# Side-chain swaps in a minibinder against a DUF3052 protein

A leucine on a loop of the target, a bacterial DUF3052 domain-containing protein, is the site's most distinctive residue. The starting design, a 64-residue minibinder with three helices, gathers aromatic and aliphatic side chains around it.

Target sequence: MSDVPSKTVAQKMGIRAGSRAHFVDAPRETLKRMGLPELWIEEELNGGFDYLHLFTWTQNAMMSGFPLLKDHLRRDGMLWVSWPKGGRLGTDLNMKSVIRIGYDYGLVESVCLRVDDVWAGLKFTRPKPGKVYRNSYGTLPDAR

Starting binder sequence: QTLREYFRIFLEYYYAARNPRLPERIMEAYEEFLREVKKAKSAEERRRLLREFRERAKRIRAER

Modelled complex:
């Protein structure tokens, strides 16, 4: 008897094989558990990226790191932010504040999921030209 | 920066726990450590608190 394999976290995130990627403060064990496809992982933040992932646990740290990563995000790329779930581990981040900070720096959220037992994850992308966003948590990005 | 190093230390013990209930206990111990280290007034006191957390985490990690 064989079980049907469940989707990995990376599959749920839509991470494509061959993506150019950069990680900030990603725990090794978390990445191991995500089921990542083959990626071009760069240690330095230079040029454009298809997949950026910021692991962070304070608003100040997010506000410092997020705009730097955004500046290296390819037009159709994804910037994921992960923070500790449930207000644990001394975080002052939650879904509302993560969304608000992302809007402040000009990206829009879409998919939220559980990355592992510690980390929530939220997907940010560049706003599409001409699309009207009716998001409820903060000031909408200037993509209209 | 110091919080980033503390967090890396926490993760070392969190992911090494041998029993499914032990990660929560390590997380609770770390949160107590963070509350105490926030009140510390010297680097020496912060080092003492970190040593105490490490010892507590080692004991938890070794439980069945």
């Amino acid at each position: 008897m064989s079980d049907v394999p469940s989707k990995t976290v990376a599959q749920k995130m839509g991470i494509r094989a061959g993506s150019r990627a950069h990680f900030v403060d990603a725990p090794r064990e978390t990445l191991k558990r995500m089921g990542l496809p083959e990626l071009w992982i760069e240690e330095e933040l230079n040029g454009g990226f298809d997949y950026l992932h910021l692991f962070t646990w304070t608003q100040n740290a997010m506000m410092s790191g997020f705009p730097l990563l955004k500046d290296h995000l390819r037009r159709d790329g994804m910037l994921w932010v992960s923070w500790p779930k449930g207000g644990r581990l001394g975080t002052d981040l939650n879904m509302k504040s993560v969304i608000r900070i992302g809007y402040d720096y000009g990206l829009v959220e879409s998919v939220c999921l559980r990355v592992d037992d510690v980390w929530a994850g939220l997907k940010f992308t560049r706003p599409k030209p001409g699309k009207v966003y009716r998001n409820s948590y903060g000031t909408l990005p200037d993509a209209r | 920066q110091t919080l980033r190093e503390y967090f890396r230390i926490f993760l070392e013990y969190y992911y090494a726990a041998r029993n499914p209930r032990l990660p929560e206990r390590i997380m609770e111990a770390y949160e107590e450590f963070l509350r105490e280290v926030k009140k510390a007034k010297s680097a020496e006191e912060r080092r003492r608190l970190l040593r105490e957390f490490r010892e507590r985490a080692k004991r938890i990690r070794a439980e069945r």

All structures and binding changes described here are computed predictions, not experimental observations.

That leucine, target L89, meets binder F7 and F10 on helix 1 and M27, Y30 and L34 on helix 2. Beside it, target R88 forms salt bridges with binder E24 and E31. Elsewhere, binder R4 pairs with target D25, and binder Y15 hydrogen-bonds to target T30 and D116. Each candidate makes swaps in the current lead, the best binder so far, and is compared with it.

## 1. L3A, R4E and L34R

With L3A, R4E and L34R, predicted affinity is lower. In the lead, L3 grazes target W57, R4 pairs with target D25, and L34 rests on target L89. The candidate has no reliable pose, but an acid facing D25 and a charge against L89 are both plausible liabilities.

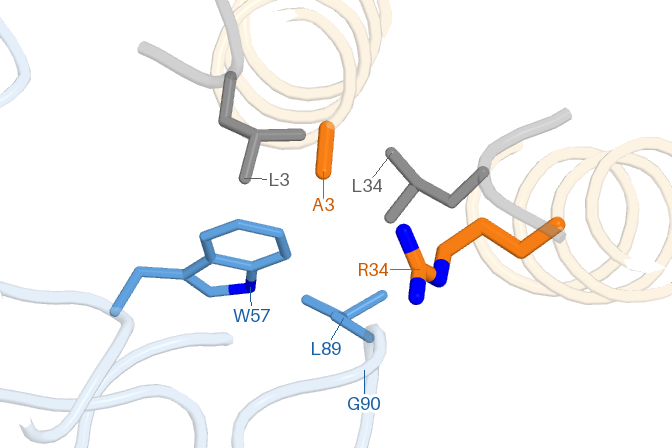
L34R and L3A are shown near target W57, L89 and G90, with old side chains gray, new ones orange and target residues blue. These views use one predicted model apiece and draw its polar contacts as dashes; the description keeps to bonds found in a majority of the models.

## 2. F7Y and E31I

Swapping in F7Y and E31I lowers predicted affinity. F7 lies against target W57, L89 and W119, while E31 pairs with target R88 and hydrogen-bonds to the L89 backbone. Isoleucine can make neither polar interaction, a possible cause, although the new arrangement is uncertain.

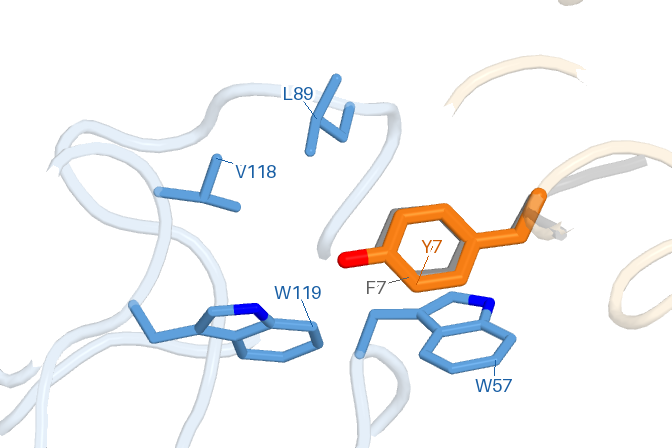
F7Y is overlaid on the earlier pose, with target W57, L89, V118 and W119.

## 3. R4K

R4K leaves predicted affinity about the same. Lysine keeps both the salt bridge to target D25 and the contact with W57, suggesting that either long, positive side chain serves here. The starting design remains the lead.

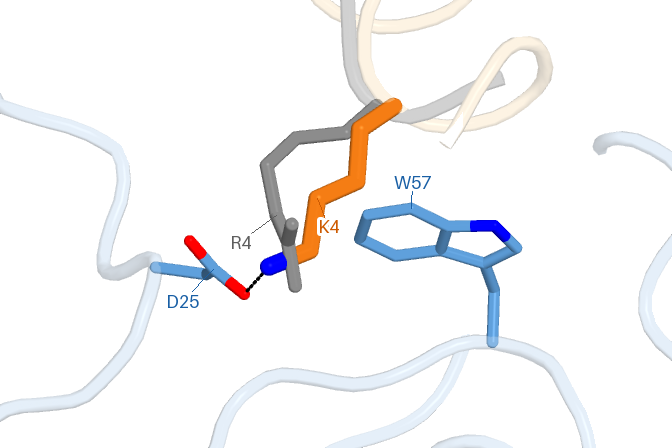
R4K is shown beside target D25 and W57.

## 4. F10M, E24R and E28Q

The candidate carrying F10M, E24R and E28Q has lower predicted affinity. In the lead, F10 touches target L89, E24 pairs with target R88, and E28 only brushes that arginine. No dependable pose emerges, but repulsion between binder R24 and target R88 could contribute.

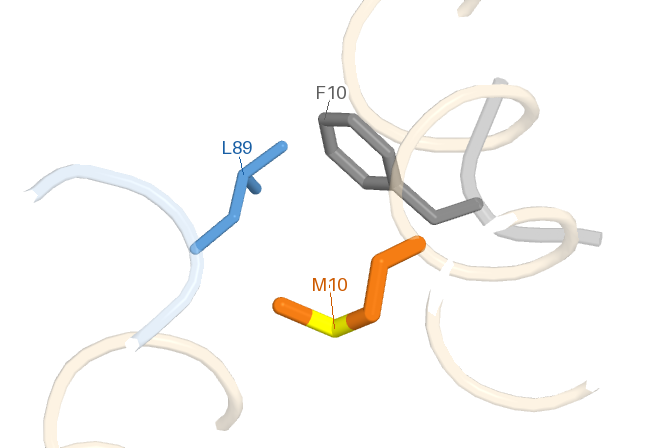
F10M is shown with target L89.

## 5. L3Y and E31S

L3Y and E31S together give lower predicted affinity. L3 has only marginal contact with target W57, whereas E31 engages target R88 and L89. Serine is short and uncharged, so losing the salt bridge is a reasonable suspect, though the candidate cannot be placed with confidence.

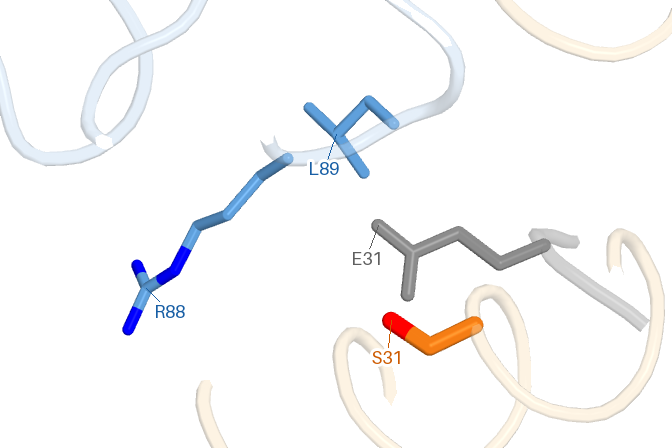
E31S is shown next to target R88 and L89.

## 6. F7R, L50F and R64Q

With F7R, L50F and R64Q, predicted affinity is higher, and all three swaps enter the current lead. R7 stays against target W57 but gives up the contacts F7 makes with target L89 and W119. Binder Y15 gains packing with target D116 and a hydrogen bond to W119.

Arginine can lie favorably against a tryptophan ring, which may suit this spot. Positions 50, on helix 3, and 64, at the chain's end, make no lasting target contact, but no swap can be credited alone.

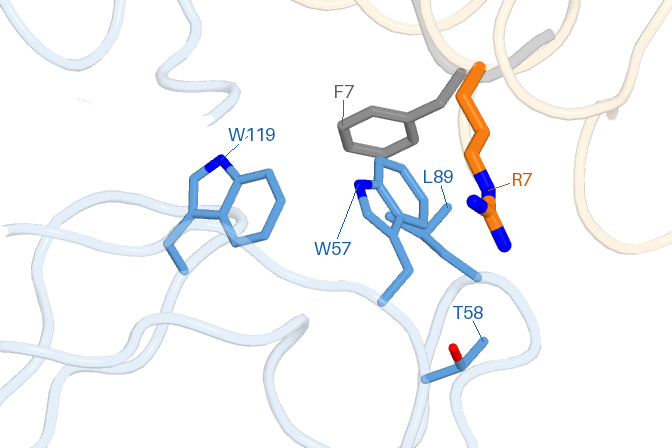
F7R is shown among target W57, T58, L89 and W119.

## 7. R4Y, R7E and L11I

Combining R4Y, R7E and L11I makes predicted affinity much lower. In the lead, R4 pairs with target D25, R7 lies on target W57, and L11 touches target P27 and W57. The new contacts are unresolved, but helix 1 loses two positive charges and gains an acid, which probably suits the D25 region poorly.

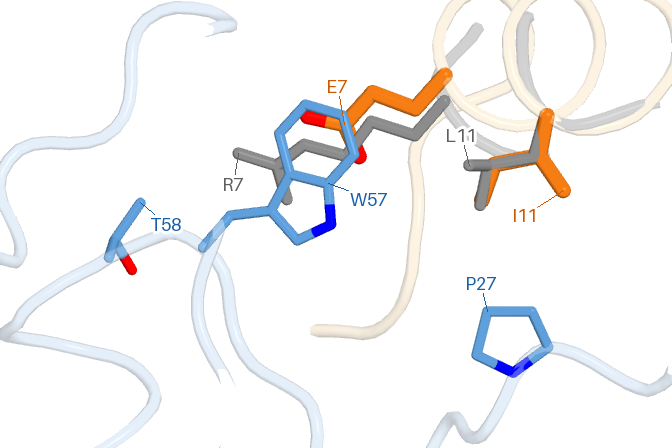
L11I and R7E are shown with target P27, W57 and T58.

## 8. M27R, Y30F and E55R

M27R, Y30F and E55R lower predicted affinity sharply. M27 nestles against target R88 and L89, Y30 skims L89, and E55 on helix 3 has no regular partner on the target. Without a trustworthy pose, one inference is that arginine at 27 is unwelcome beside a leucine and another arginine.

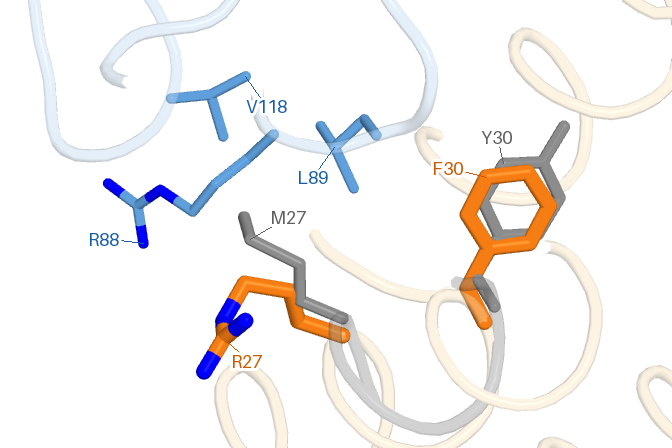
M27R and Y30F are shown near target R88, L89 and V118.

## 9. Y13L

Y13L alone gives higher predicted affinity and is carried forward. Neither residue at this helix 1 position holds a contact with the target, so the interface does not explain the gain. Leucine favors helices and may help the binder's own fold.

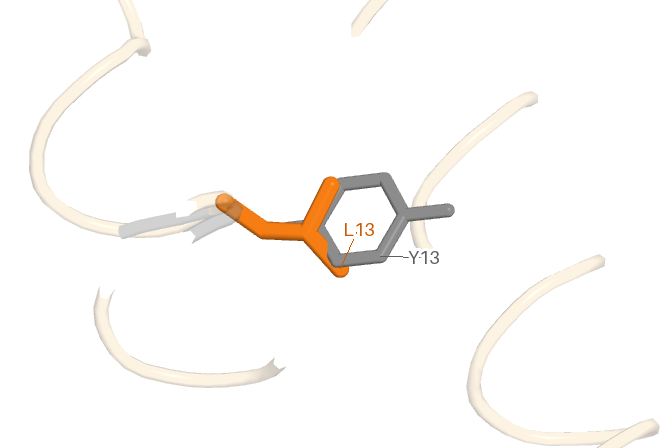
Y13L is shown, with no target residue near enough to draw.

## 10. Y6E

After Y6E, predicted affinity is far lower. Y6, on helix 1, makes no persistent target contact, yet the candidate lacks a convincing pose. The aromatic ring may support the helical bundle in a way that glutamate cannot.

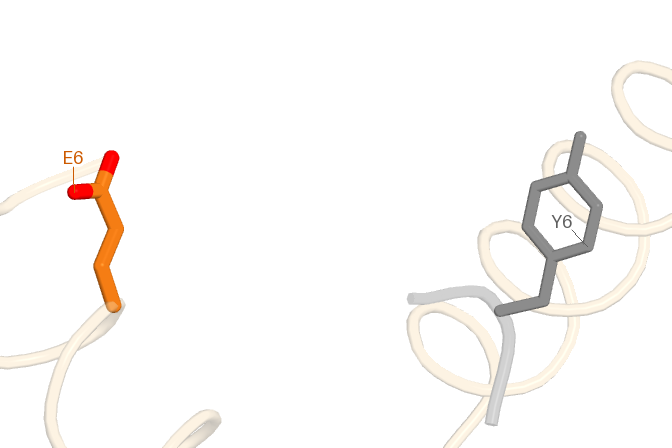
Y6E is overlaid on the earlier pose, with no target residue in range.

## 11. E36R and R54K

The pair E36R and R54K yields lower predicted affinity. These positions, on helices 2 and 3, do not consistently touch the target before or after, and binder Y30 even gains contact with target L89. The contacts leave the decline unexplained.

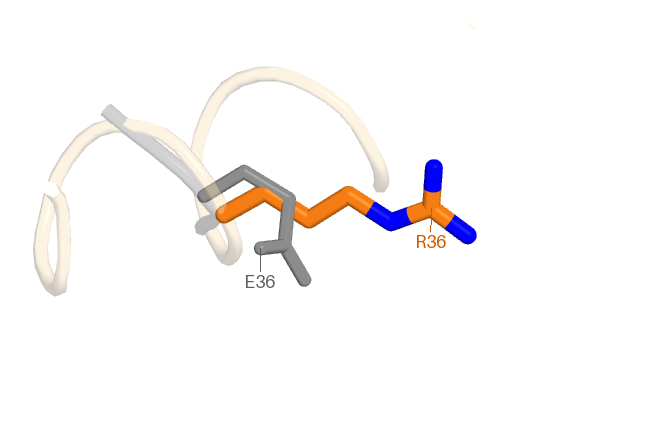
E36R is shown, with no target residue close by.

## 12. P23A and R61L

With P23A and R61L, predicted affinity is much higher, and this candidate becomes the current lead. Neither position engages the target steadily, though binder Y15 gains contact with target V118. The benefit may be indirect: replacing proline could regularize helix 2 just before E24, and leucine could steady helix 3. Their contributions are not separated.

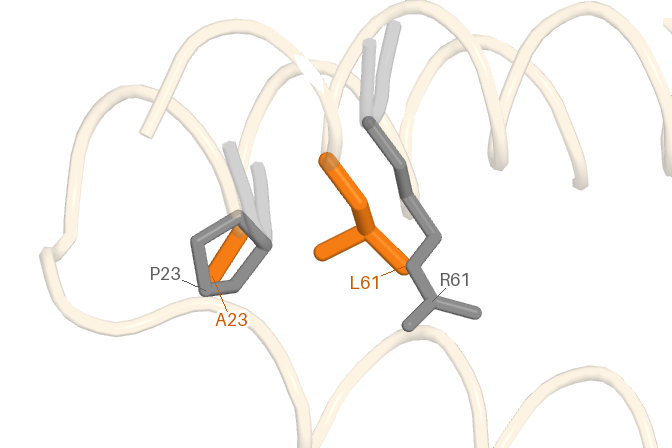
P23A and R61L are shown, with no target residue near enough to include.

## 13. Y15N, E24T and E28Q

Y15N, E24T and E28Q bring a far lower predicted affinity. The lead's Y15 lies against target E29, R33, D116 and V118 and hydrogen-bonds to T30, D116 and W119. The candidate's pose is uncertain, but asparagine is probably too short to span that pocket. The other swaps remove acids near target R88, including its salt-bridge partner E24.

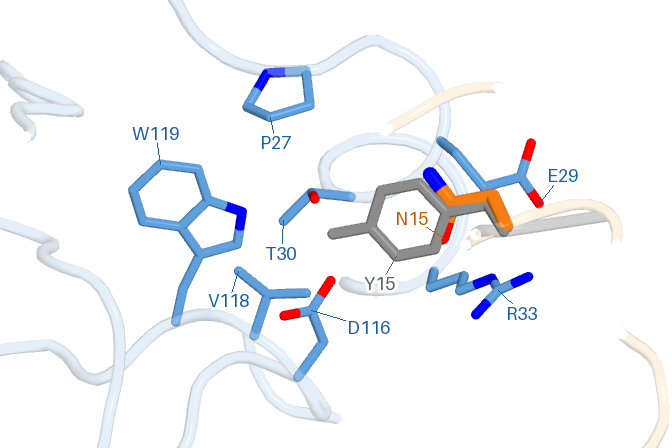
Y15N is overlaid on the earlier pose, with target residues including T30, R33, D116 and W119.

## 14. F10W, Y15F and M27R

For F10W, Y15F and M27R, predicted affinity is much lower. Phenylalanine lacks the hydroxyl behind the side-chain hydrogen bonds of Y15, tryptophan adds bulk where F10 meets target L89, and M27R again brings positive charge toward target R88. Any of these could matter, and no reliable pose distinguishes them.

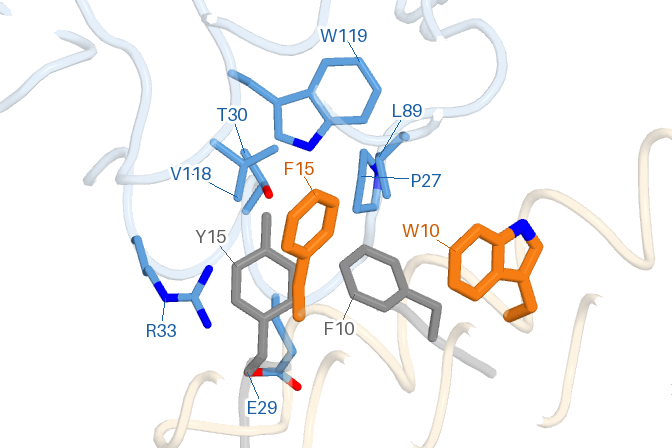
Y15F and F10W are shown with target residues including T30, R33, L89 and W119.

## 15. R7I and E28R

R7I with E28R lowers predicted affinity. I7 still touches target W57, while position 28 loses its faint contact with target R88. Binder L3 and R4 settle onto W57, but binder L11, Y15 and E31 lose packing with target W57, V118 and L89, respectively. This redistribution, or the added positive charge near R88, may be responsible.

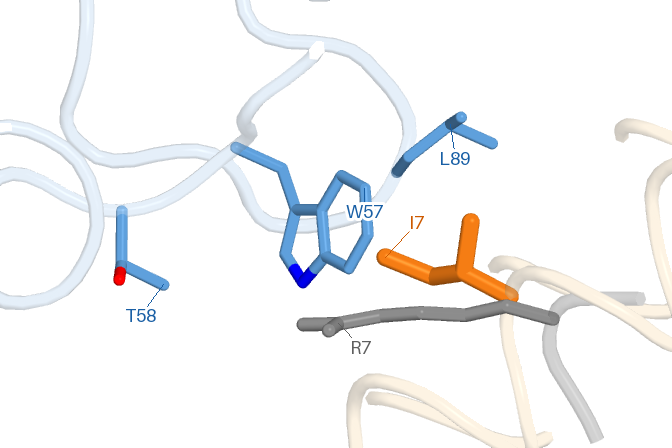
R7I is shown beside target W57, T58 and L89.

## 16. Y14M and E31D

With Y14M and E31D, predicted affinity is lower. M14 retains contact with target V118 but not D117. D31 preserves the salt bridge to target R88 and the hydrogen bond to the L89 backbone, yet no longer packs against R88. Binder M27 also loses R88, and Y15 loses packing with target R33 and V118. Keeping the polar links apparently does not offset the thinner packing.

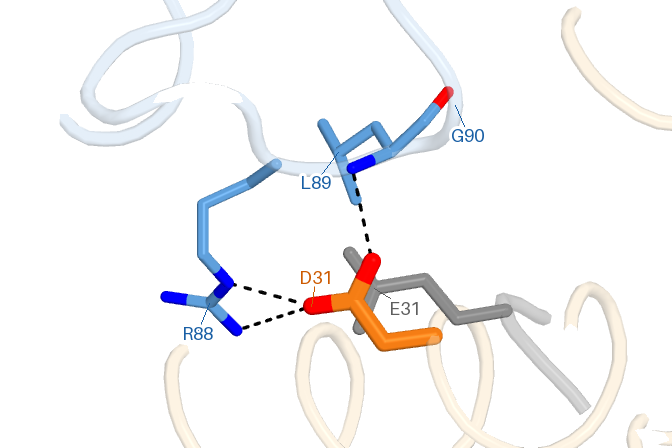
E31D is shown with target R88, L89 and G90.

## 17. E32R

E32R leaves predicted affinity essentially unchanged and is not adopted. This helix 2 position has no stable target contact with either charge, which may explain its tolerance.

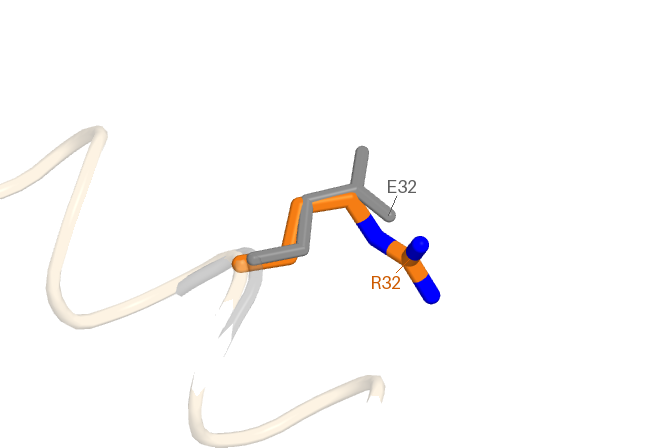
E32R is shown, with no target residue within drawing range.

## 18. R4P, Y15V and E31K

R4P, Y15V and E31K make predicted affinity far lower. P4 loses target D25, and K31 loses target R88 and L89. V15 touches target P27 and keeps a backbone hydrogen bond to R33, but the tyrosine's side-chain network is gone. The binder shifts: its R7 now pairs with D25 and its E12 reaches target P27 and R28, while its E24 and M27 leave R88. The new contacts do not appear to compensate.

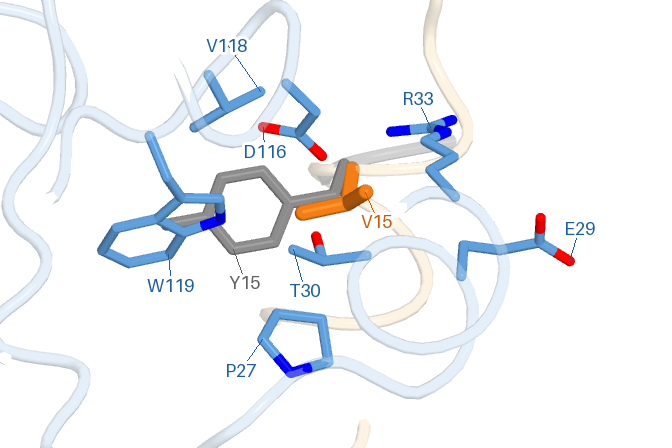
Y15V is shown with the old binder overlaid on the new pose, near target residues including P27, T30, R33 and D116.

## The final design and what the target favors

The best design is candidate 12, which carries F7R, Y13L, P23A, L50F, R61L and R64Q. Its predicted affinity is much higher than that of the starting design, and its interface is modelled with confidence.

Final binder sequence: QTLREYRRIFLELYYAARNPRLAERIMEAYEEFLREVKKAKSAEERRRLFREFRERAKRILAEQ

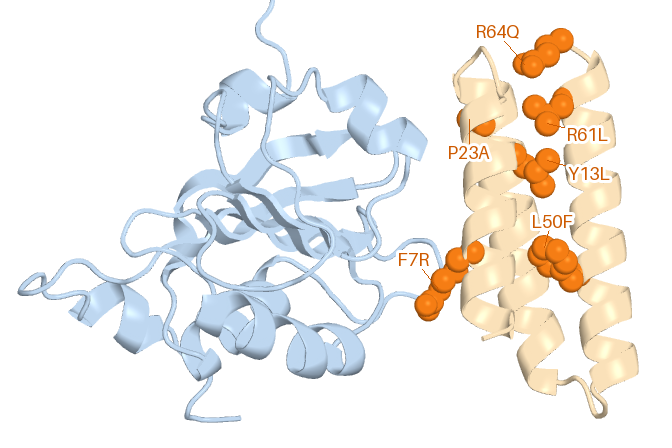
The final complex is shown with the target pale blue, the binder pale orange and side chains that differ from the start as orange spheres.

On binder helix 1, the predictions favor a positive side chain at 4 for target D25, arginine at 7 against target W57, and leucine at 11 and tyrosine at 14 near target V118. Tyrosine at 15 offers both a ring and a hydroxyl to the pocket around target T30, D116 and W119. Around target L89, they favor hydrophobic binder residues at 10, 27, 30 and 34, with glutamates at 24 and 31 for target R88.

The predictions argue against acids at binder 4 and 7, positive charge facing target R88, a shorter side chain at 31, and replacing Y15, although each inference rests on combined swaps. Away from the interface, they favor keeping Y6, placing leucine at 13, and pairing A23 with L61, possibly because these support the fold that presents the binding surface.